Side-chain swaps in a nanobody against an archaeal N-acetyltransferase

Target, the N-acetyltransferase from Candidatus Verstraetearchaeota archaeon: MSARNQESTYKPIIRESQGLIFIRLAPGKYAFLRYSVNEGKMFINEAYTPEEYRGRGLATKLMEAAVSYAKERNLKIIPVCSFARHYLNKHPELSNLFEQA

Starting nanobody, numbered sequentially like the target: QVQLQESGGGLVQAGGSLRLSCAASGTFYRIFLMGWYRQAPGKERELVASIFGASVTDYADSVKGRFTISRDNAKNTVYLQMNSLKPEDTAVYYCAVEESIGGADGGAKTYWGQGTQVTVSS

Co-folded model of the target and the binder:
């Protein structure tokens, strides 16, 4: 099976006008990050994964999309929500991209 | 607490139309998902349509092409336009919203309306 098919199973979508990065899981079921951008900083304000979908790496995929988005736009990330702070702790190689909230 | 006020149900002949409205009010942080569910006698409650954020919609297969969900961005109000109604659409329709409880830890709380009866006669 191609890696491309597996990678696209849970592909995050970004809606900049709403400050959302999200994955459509099923009708009416979404995992998402909510963010804001101010003064060159991307604040990761909220993360949510429906309980029945937890443990599948969805919040991690959302953070990966946020990191890529921030790098592309030369933004620093402010990890406001606890998941974003946990992600930074697990990825010390990204410390130069993050600032403390 | 979120309070939901549904309106627009009633009796209609097959082939007719109804428009449901649901206004969310009260104290809340952020409503990220609004939708309509229905429950016919003896059946499980099922999703009819939902809207995530401002414009990302989902529909049950049985209503695609006939029903349209929309929301008013400023009023926390969701609408369901129901066209080409069929007797099998007869049910109590419930508005539901999901509020994020905010902050760094995430989480959501679901609120349900009291329901409005839609009856489609043949």
């Amino acid at each position: 099976m191609s890696a491309r098919n597996q990678e696209s199973t849970y592909k995050p979508i970004i809606r900049e006008s709403q400050g959302l990065i999200f994955i459509r899981l099923a009708p009416g079921k979404y995992a998402f990050l909510r963010y804001s951008v101010n003064e060159g900083k991307m604040f990761i304000n909220e993360a949510y994964t429906p309980e029945e979908y937890r443990g599948r790496g969805l919040a991690t995929k959302l953070m990966e999309a946020a990191v890529s988005y921030a790098k592309e736009r030369n933004l620093k990330i402010i990890p406001v929500c606890s998941f974003a702070r946990h992600y930074l702790n697990k990825h010390p190689e990204l410390s130069n991209l993050f600032e403390q909230a | 607490q979120v309070q939901l006020q549904e309106s627009g149900g009633g009796l209609v002949q097959a082939g007719g139309s109804l428009r449901l409205s649901c206004a969310a009010s009260g104290t809340f942080y952020r409503i990220f998902l609004m939708g309509w569910y229905r429950q016919a006698p003896g059946k499980e409650r099922e999703l009819v349509a939902s809207i995530f954020g401002a414009s990302v919609t989902d529909y049950a297969d049985s209503v695609k092409g006939r029903f349209t969900i929309s929301r008013d961005n400023a009023k926390n109000t969701v609408y369901l336009q129901m066209n080409s109604l069929k007797p099998e659409d007869t049910a109590v329709y419930y508005c539901a919203v999901e509020e994020s409880i905010g902050g760094a830890d995430g989480g959501a709380k679901t609120y349900w309306g009291q329901g409005t009866q839609v009856t489609v006669s043949s």

Every structure and effect described here came from computational prediction, and none was measured.

1. The first design swapped A to T at position 54, in the binder's CDR2, where alanine's backbone hydrogen-bonded to target Q18. Predicted binding was essentially unchanged, so the starting sequence remained the baseline, the best design so far. Threonine kept the backbone bond and added a second hydrogen bond to Q18. The extra bond may have offered little beyond what these polar groups could already get from water.

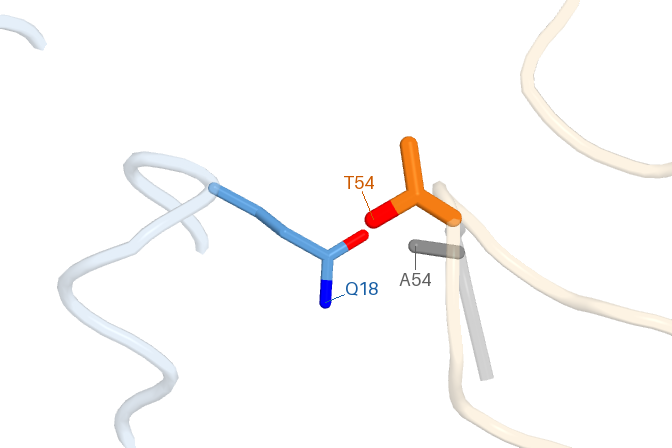
A to T at binder position 54 beside target Q18, with the old side chain in gray, the new one in orange and the target in blue. Throughout, dashed lines are the polar contacts of just the one model drawn; the discussion ignores those that don't recur across predictions.

2. Two swaps came together: R to G at position 30 in CDR1, and G to I at position 107 in CDR3. The arginine had rested against target R34, positive charge beside positive charge, while the glycine had grazed target Y48. With both applied, predicted binding went down, and the baseline stood. Neither new residue held a steady contact. Glycine removed the repulsion but also the packing, which may have mattered, although either swap could have caused the loss.

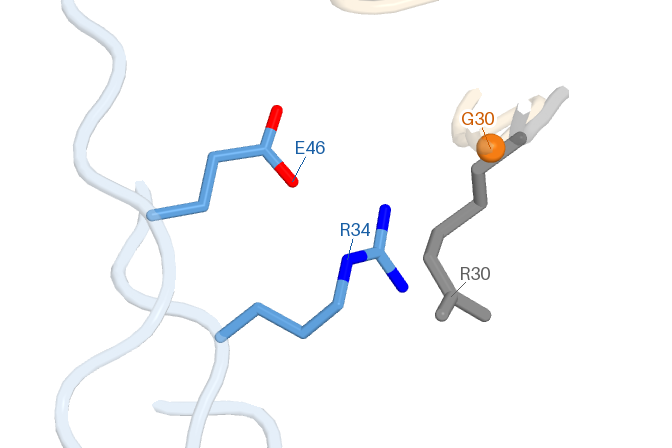
R to G at binder position 30, with target R34 and E46.

3. This design swapped F to Y at position 52 in CDR2, where the ring lay against target L20, F22, Y30 and F32. The variant was expected to bind far more weakly than the baseline and was set aside. No reliable bound arrangement emerged. Tyrosine adds only a hydroxyl, so the likely explanation was that this hydrophobic patch had neither room nor a partner for a polar group at the ring's tip.

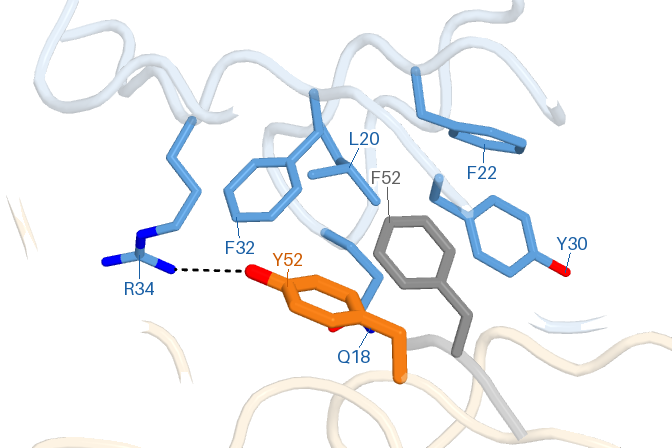
F to Y at binder position 52, with target Q18, L20, F22, Y30, F32 and R34.

4. The swaps were D to P at position 58 in CDR2, and G to F at position 103 in CDR3. Binder D58 had formed a salt bridge with target R24, packed against P27, and hydrogen-bonded to Y30 and the G28 backbone. Binder G103 had only brushed target N45 and C81. Predicted binding fell sharply, leaving the baseline in place. The complex could not be modelled with confidence. Proline cannot supply aspartate's charge or hydrogen bonds, a plausible cause, but the bulky ring at 103 could also have interfered.

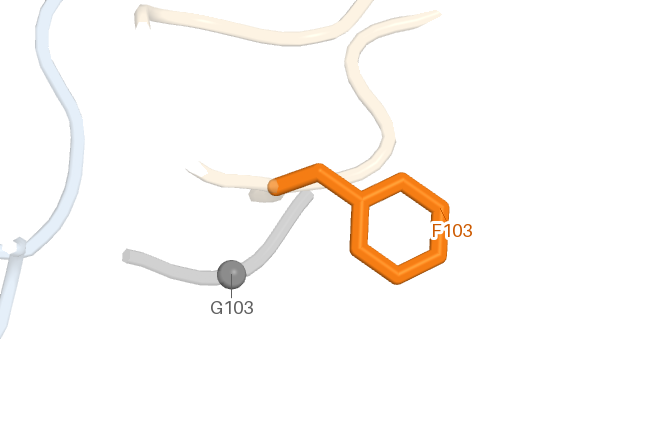
G to F at binder position 103, laid onto the earlier design's pose, with no target residue close enough to draw.

5. This design swapped R to F at position 30, where the arginine had leaned on the like-charged target R34. Predicted binding went up greatly, and the variant became the baseline. Phenylalanine kept contact with R34 and also reached target L20 and F32. It probably helped twice over, removing the repulsion and extending the hydrophobic contact beside binder F52. An aromatic face can also pair favorably with an arginine's positive charge.

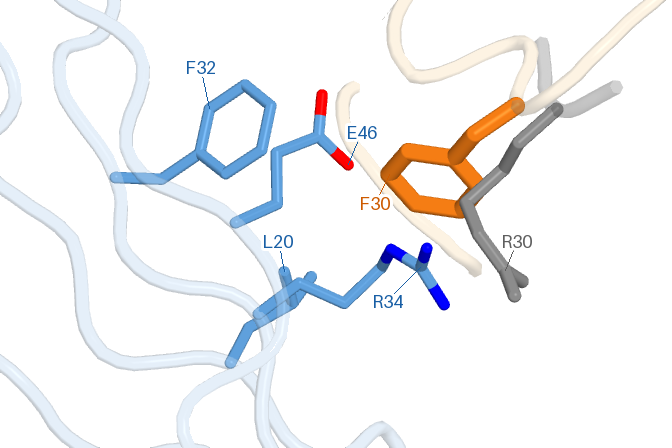
R to F at binder position 30, with target L20, F32, R34 and E46.

6. Two CDR2 swaps followed: S to T at position 50, and A to T at position 54. The serine had skimmed target G28, while the alanine lay against target Q18 and bonded to it through the backbone. This variant was expected to bind more tightly, so both threonines joined F30 in the baseline. Binder T50 packed against G28, perhaps filling a small gap with its methyl group, and T54 added a hydrogen bond to Q18. The swap at 54 had been neutral in design 1, but that was before F30, so neither threonine could take sole credit.

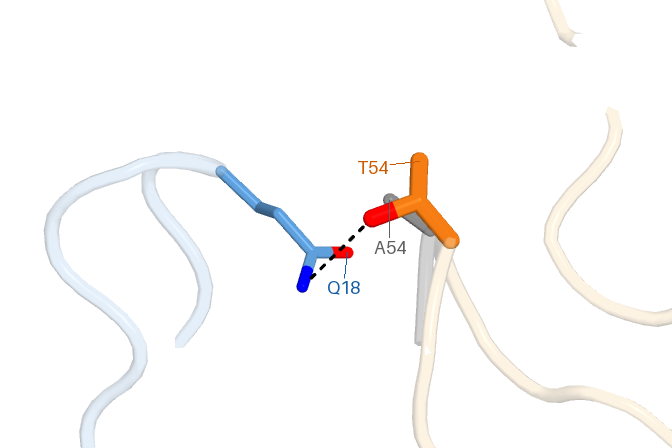
A to T at binder position 54, with target Q18.

7. This design swapped E to D at position 99 and I to L at position 101, two CDR3 residues without a lasting hold on the target. Predicted binding stayed level, and neither swap was kept. The replacements made no steady contacts either. Both preserved the side chain's chemical character and presumably left the binding surface much as it was.

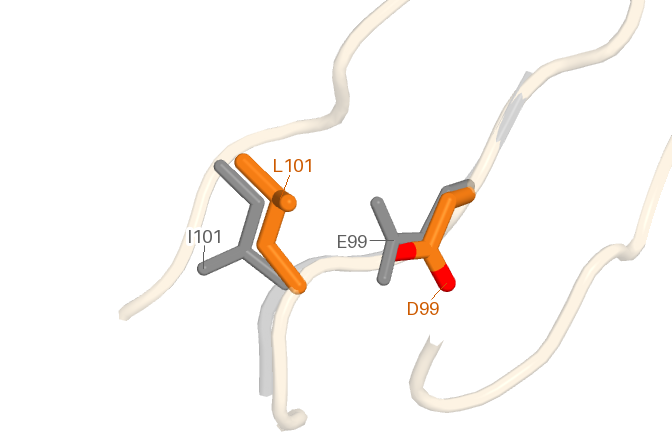
E to D at binder position 99 and I to L at 101, with no target residue near enough to draw.

8. The swaps, both in CDR2, were G to R at position 53 and D to I at position 58. The glycine had lightly touched target Q18 and L20, and the aspartate had engaged target R24, P27, G28 and Y30. With these applied, predicted binding dropped steeply, and the baseline held. No dependable pose was found. Isoleucine could not reproduce aspartate's polar bonds, and a long arginine may have crowded the space beside binder F52. Either might have been enough.

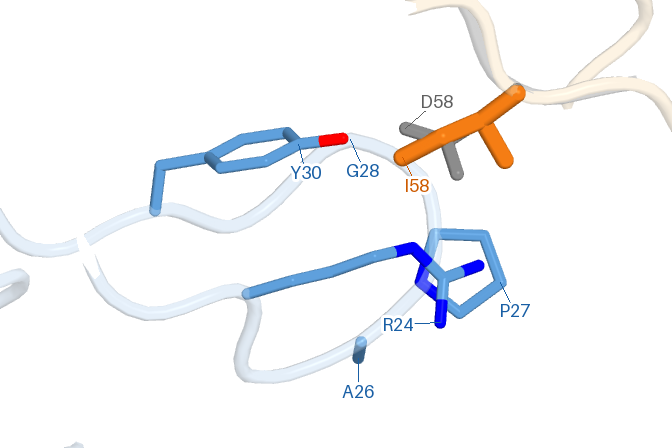
D to I at binder position 58, laid onto the earlier design's pose, with target R24, A26, P27, G28 and Y30.

9. This design swapped L to F at position 33 in CDR1, and G to K at position 107 in CDR3. The leucine had sat against target G28 and Y30, and the glycine had grazed target Y48 and R54. Much weaker binding was expected, so the pair was dropped. Binder F33 kept G28 but lost Y30, K107 only brushed Y48, and binder A104 gained a backbone hydrogen bond to target S82. The rigid ring may have fitted worse than leucine, or lysine may have been unwelcome near the positive R54.

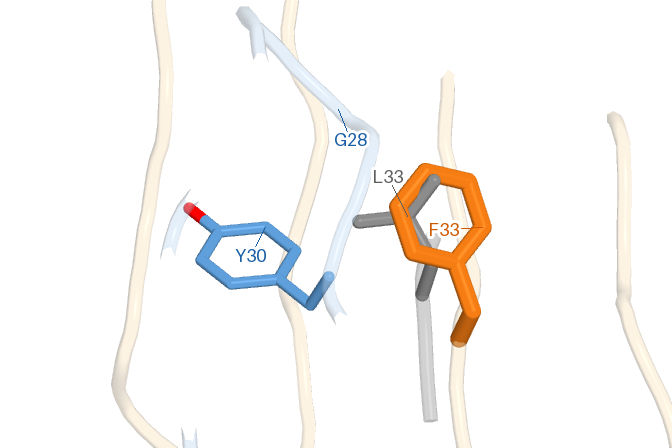
L to F at binder position 33, with target G28 and Y30.

10. The swaps were I to L at position 101 and K to E at position 109, CDR3 sites that had no stable target contact. Predicted binding was about the same, and the baseline was retained. Neither new side chain engaged the target. That even a charge reversal was tolerated in this pair suggested that position 109 lay outside the working interface.

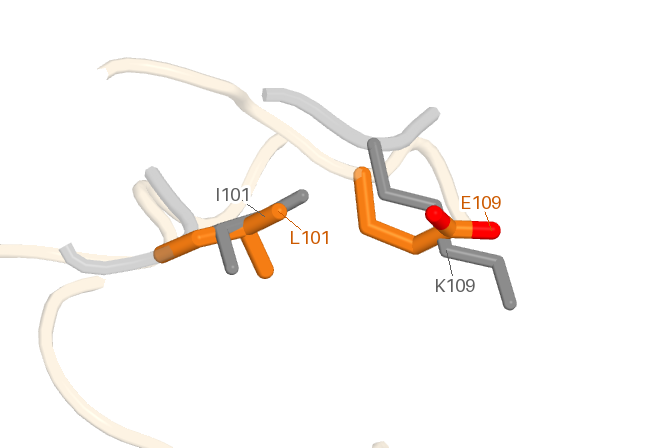
I to L at binder position 101 and K to E at 109, with no target residue within drawing range.

11. This design swapped D to S at position 105 in CDR3. The aspartate had hydrogen-bonded to target S82 in the starting complex, but in the baseline it merely grazed target R54. With serine there, predicted binding stayed flat, and the swap was not adopted. Serine made a backbone hydrogen bond with R54. The changing partners suggested a mobile loop whose individual bonds were worth little.

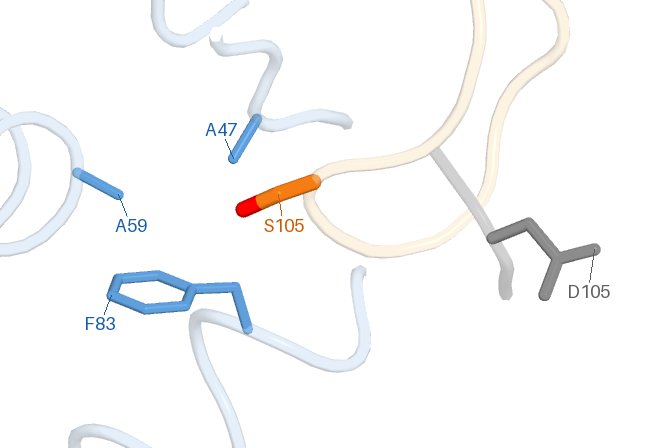
D to S at binder position 105, with the old binder laid onto the new pose and target A47, A59 and F83 drawn.

12. Two CDR2 swaps were made: T to S at position 50, and V to T at position 56. The threonine had rested on target G28, and the valine on target F22 and Y30. The variant was expected to bind about as tightly as the baseline, which stayed. Binder S50 hardly reached G28, while T56 kept Y30, lost F22 and hydrogen-bonded to target R15. The new bond may have offset the lost packing, or all these changes may have been minor.

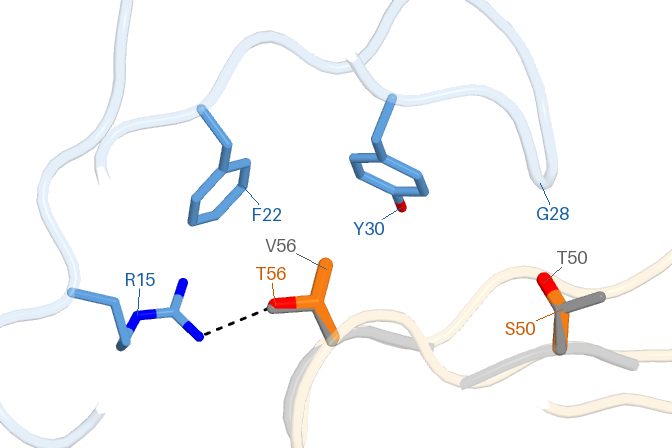
V to T at binder position 56 and T to S at 50, with target R15, F22, G28 and Y30.

13. This design swapped T to D at position 54, where threonine had packed against target Q18 and made two hydrogen bonds to it. Predicted binding barely moved, so threonine stayed. Aspartate kept only the packing. Neighboring binder S55 also lost its hydrogen bond to Q18, while binder A104 gained a backbone bond to target S82. As in design 1, hydrogen bonds to Q18 seemed to matter little.

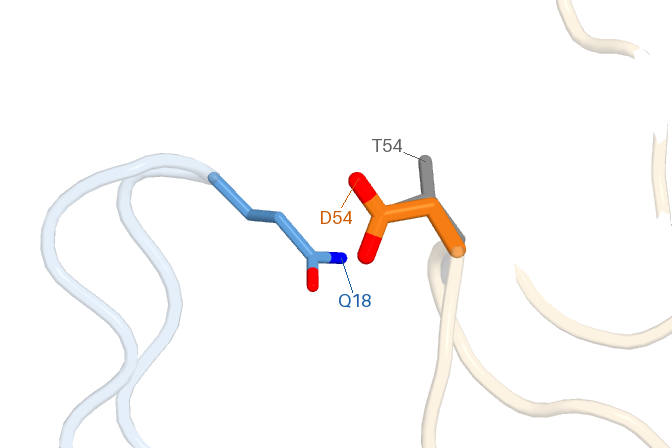
T to D at binder position 54, with target Q18.

14. The swap was S to G at position 55 in CDR2, where serine had hydrogen-bonded to target Q18. Predicted binding went down a long way, and the baseline was kept. Glycine scarcely touched Q18, and contacts shifted elsewhere. Binder Y29 lost its hydrogen bond to target R34, and binder F30 left target L20 and F32, while binder L47 and T50 gained contacts with target G28 and Y30, respectively. Design 13 had lost the S55 bond harmlessly, so a likelier cause was that glycine loosened CDR2 and let the binder shift.

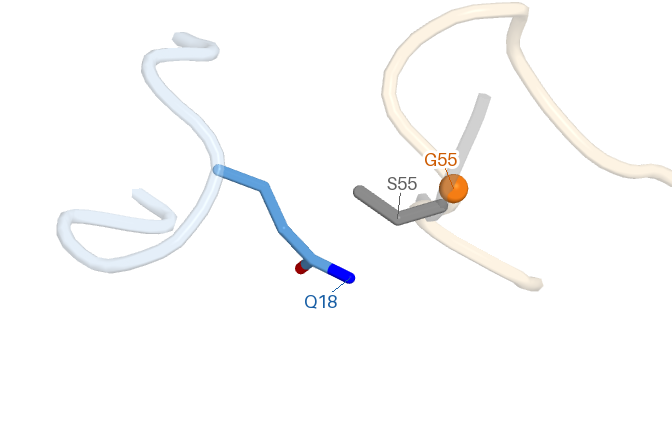
S to G at binder position 55, with the old binder laid onto the new pose and target Q18 drawn.

15. This design swapped D to Q at position 105, where aspartate had only glancing contact with target R54. Binding was expected to match the baseline, and the swap was not carried forward. Glutamine packed against R54, and its backbone hydrogen-bonded to that of target T49. As with serine, added contact brought no predicted gain, suggesting that this part of CDR3 contributed little.

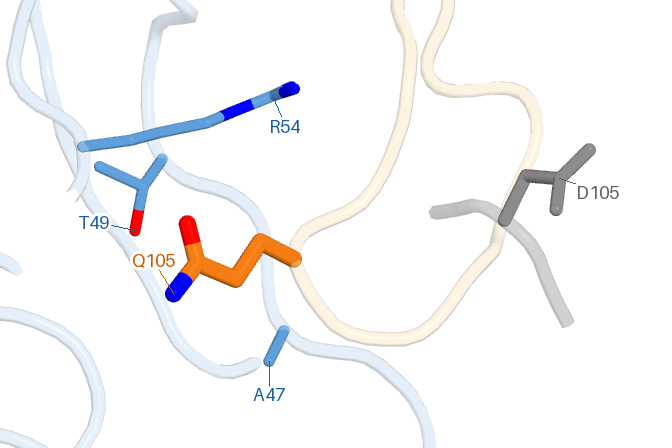
D to Q at binder position 105, with the old binder laid onto the new pose and target A47, T49 and R54 drawn.

16. The swap was F to V at position 30, where the ring had spanned target L20, F32 and R34. Predicted binding was greatly reduced, so phenylalanine remained. Valine only grazed R34, and a new backbone bond from binder A104 to target S82 did not compensate. Taken with arginine and glycine, this suggested that removing the positive charge was not enough: the position needed a side chain large enough to reach the hydrophobic patch.

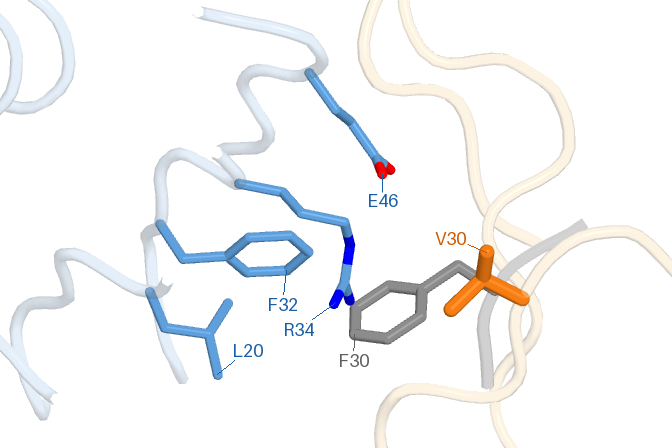
F to V at binder position 30, with target L20, F32, R34 and E46.

17. This design swapped F to W at position 32 in CDR1, and D to R at position 58 in CDR2. The phenylalanine had lain against target F32 and Y48, and the aspartate had held its salt bridge to target R24 and its contacts with P27, G28 and Y30. With both applied, predicted binding plunged, and the baseline stood. No trustworthy complex was obtained. Arginine would have set a positive charge beside R24, and tryptophan may have been too large, but the two effects could not be separated.

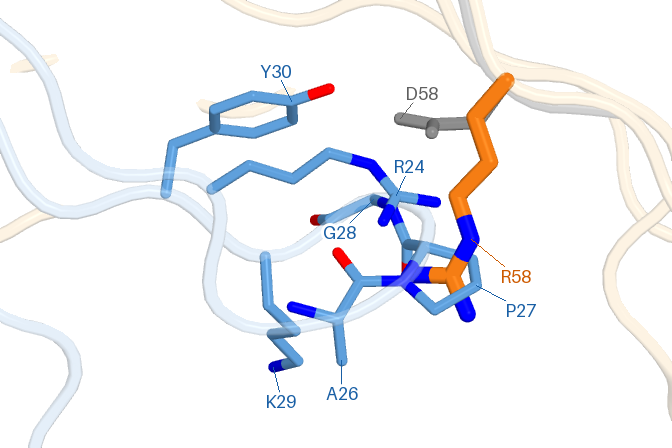
D to R at binder position 58, laid onto the earlier design's pose, with target R24, A26, P27, G28, K29 and Y30.

The best overall was design 6, carrying R to F at position 30, S to T at position 50 and A to T at position 54. Its interface was modelled with confidence, and it was predicted to bind far better than the starting nanobody.

Final sequence: QVQLQESGGGLVQAGGSLRLSCAASGTFYFIFLMGWYRQAPGKERELVATIFGTSVTDYADSVKGRFTISRDNAKNTVYLQMNSLKPEDTAVYYCAVEESIGGADGGAKTYWGQGTQVTVSS

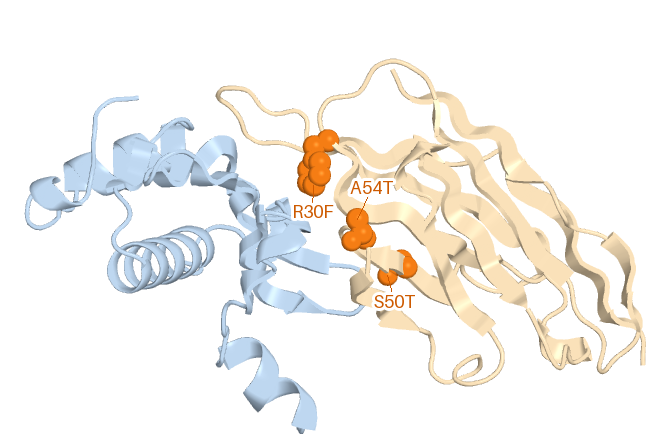
The final complex, with the target in pale blue, the binder in pale orange and the side chains that differ from the start as orange spheres.

For this target, the predictions favored covering the hydrophobic strand surface of L20, F22, Y30 and F32 with CDR1 and CDR2. The clearest preferences were phenylalanine at binder position 30, where it also met target R34, and phenylalanine rather than tyrosine at 52. Binder F32 and L33 added packing and appeared worth keeping, although their larger replacements were tested only in pairs.

Around that core, the predictions favored serine over glycine at binder position 55, and aspartate at 58 facing target R24 and Y30. Every design replacing D58 lost its reliable pose, though each carried a second swap. Threonines at binder positions 50 and 54 helped as a pair, while 54, 99, 101, 105 and 109 tolerated the changes tried. The predictions argued against a small or positive side chain at 30, a hydroxyl on the ring at 52, and counting on extra peripheral hydrogen bonds to strengthen binding.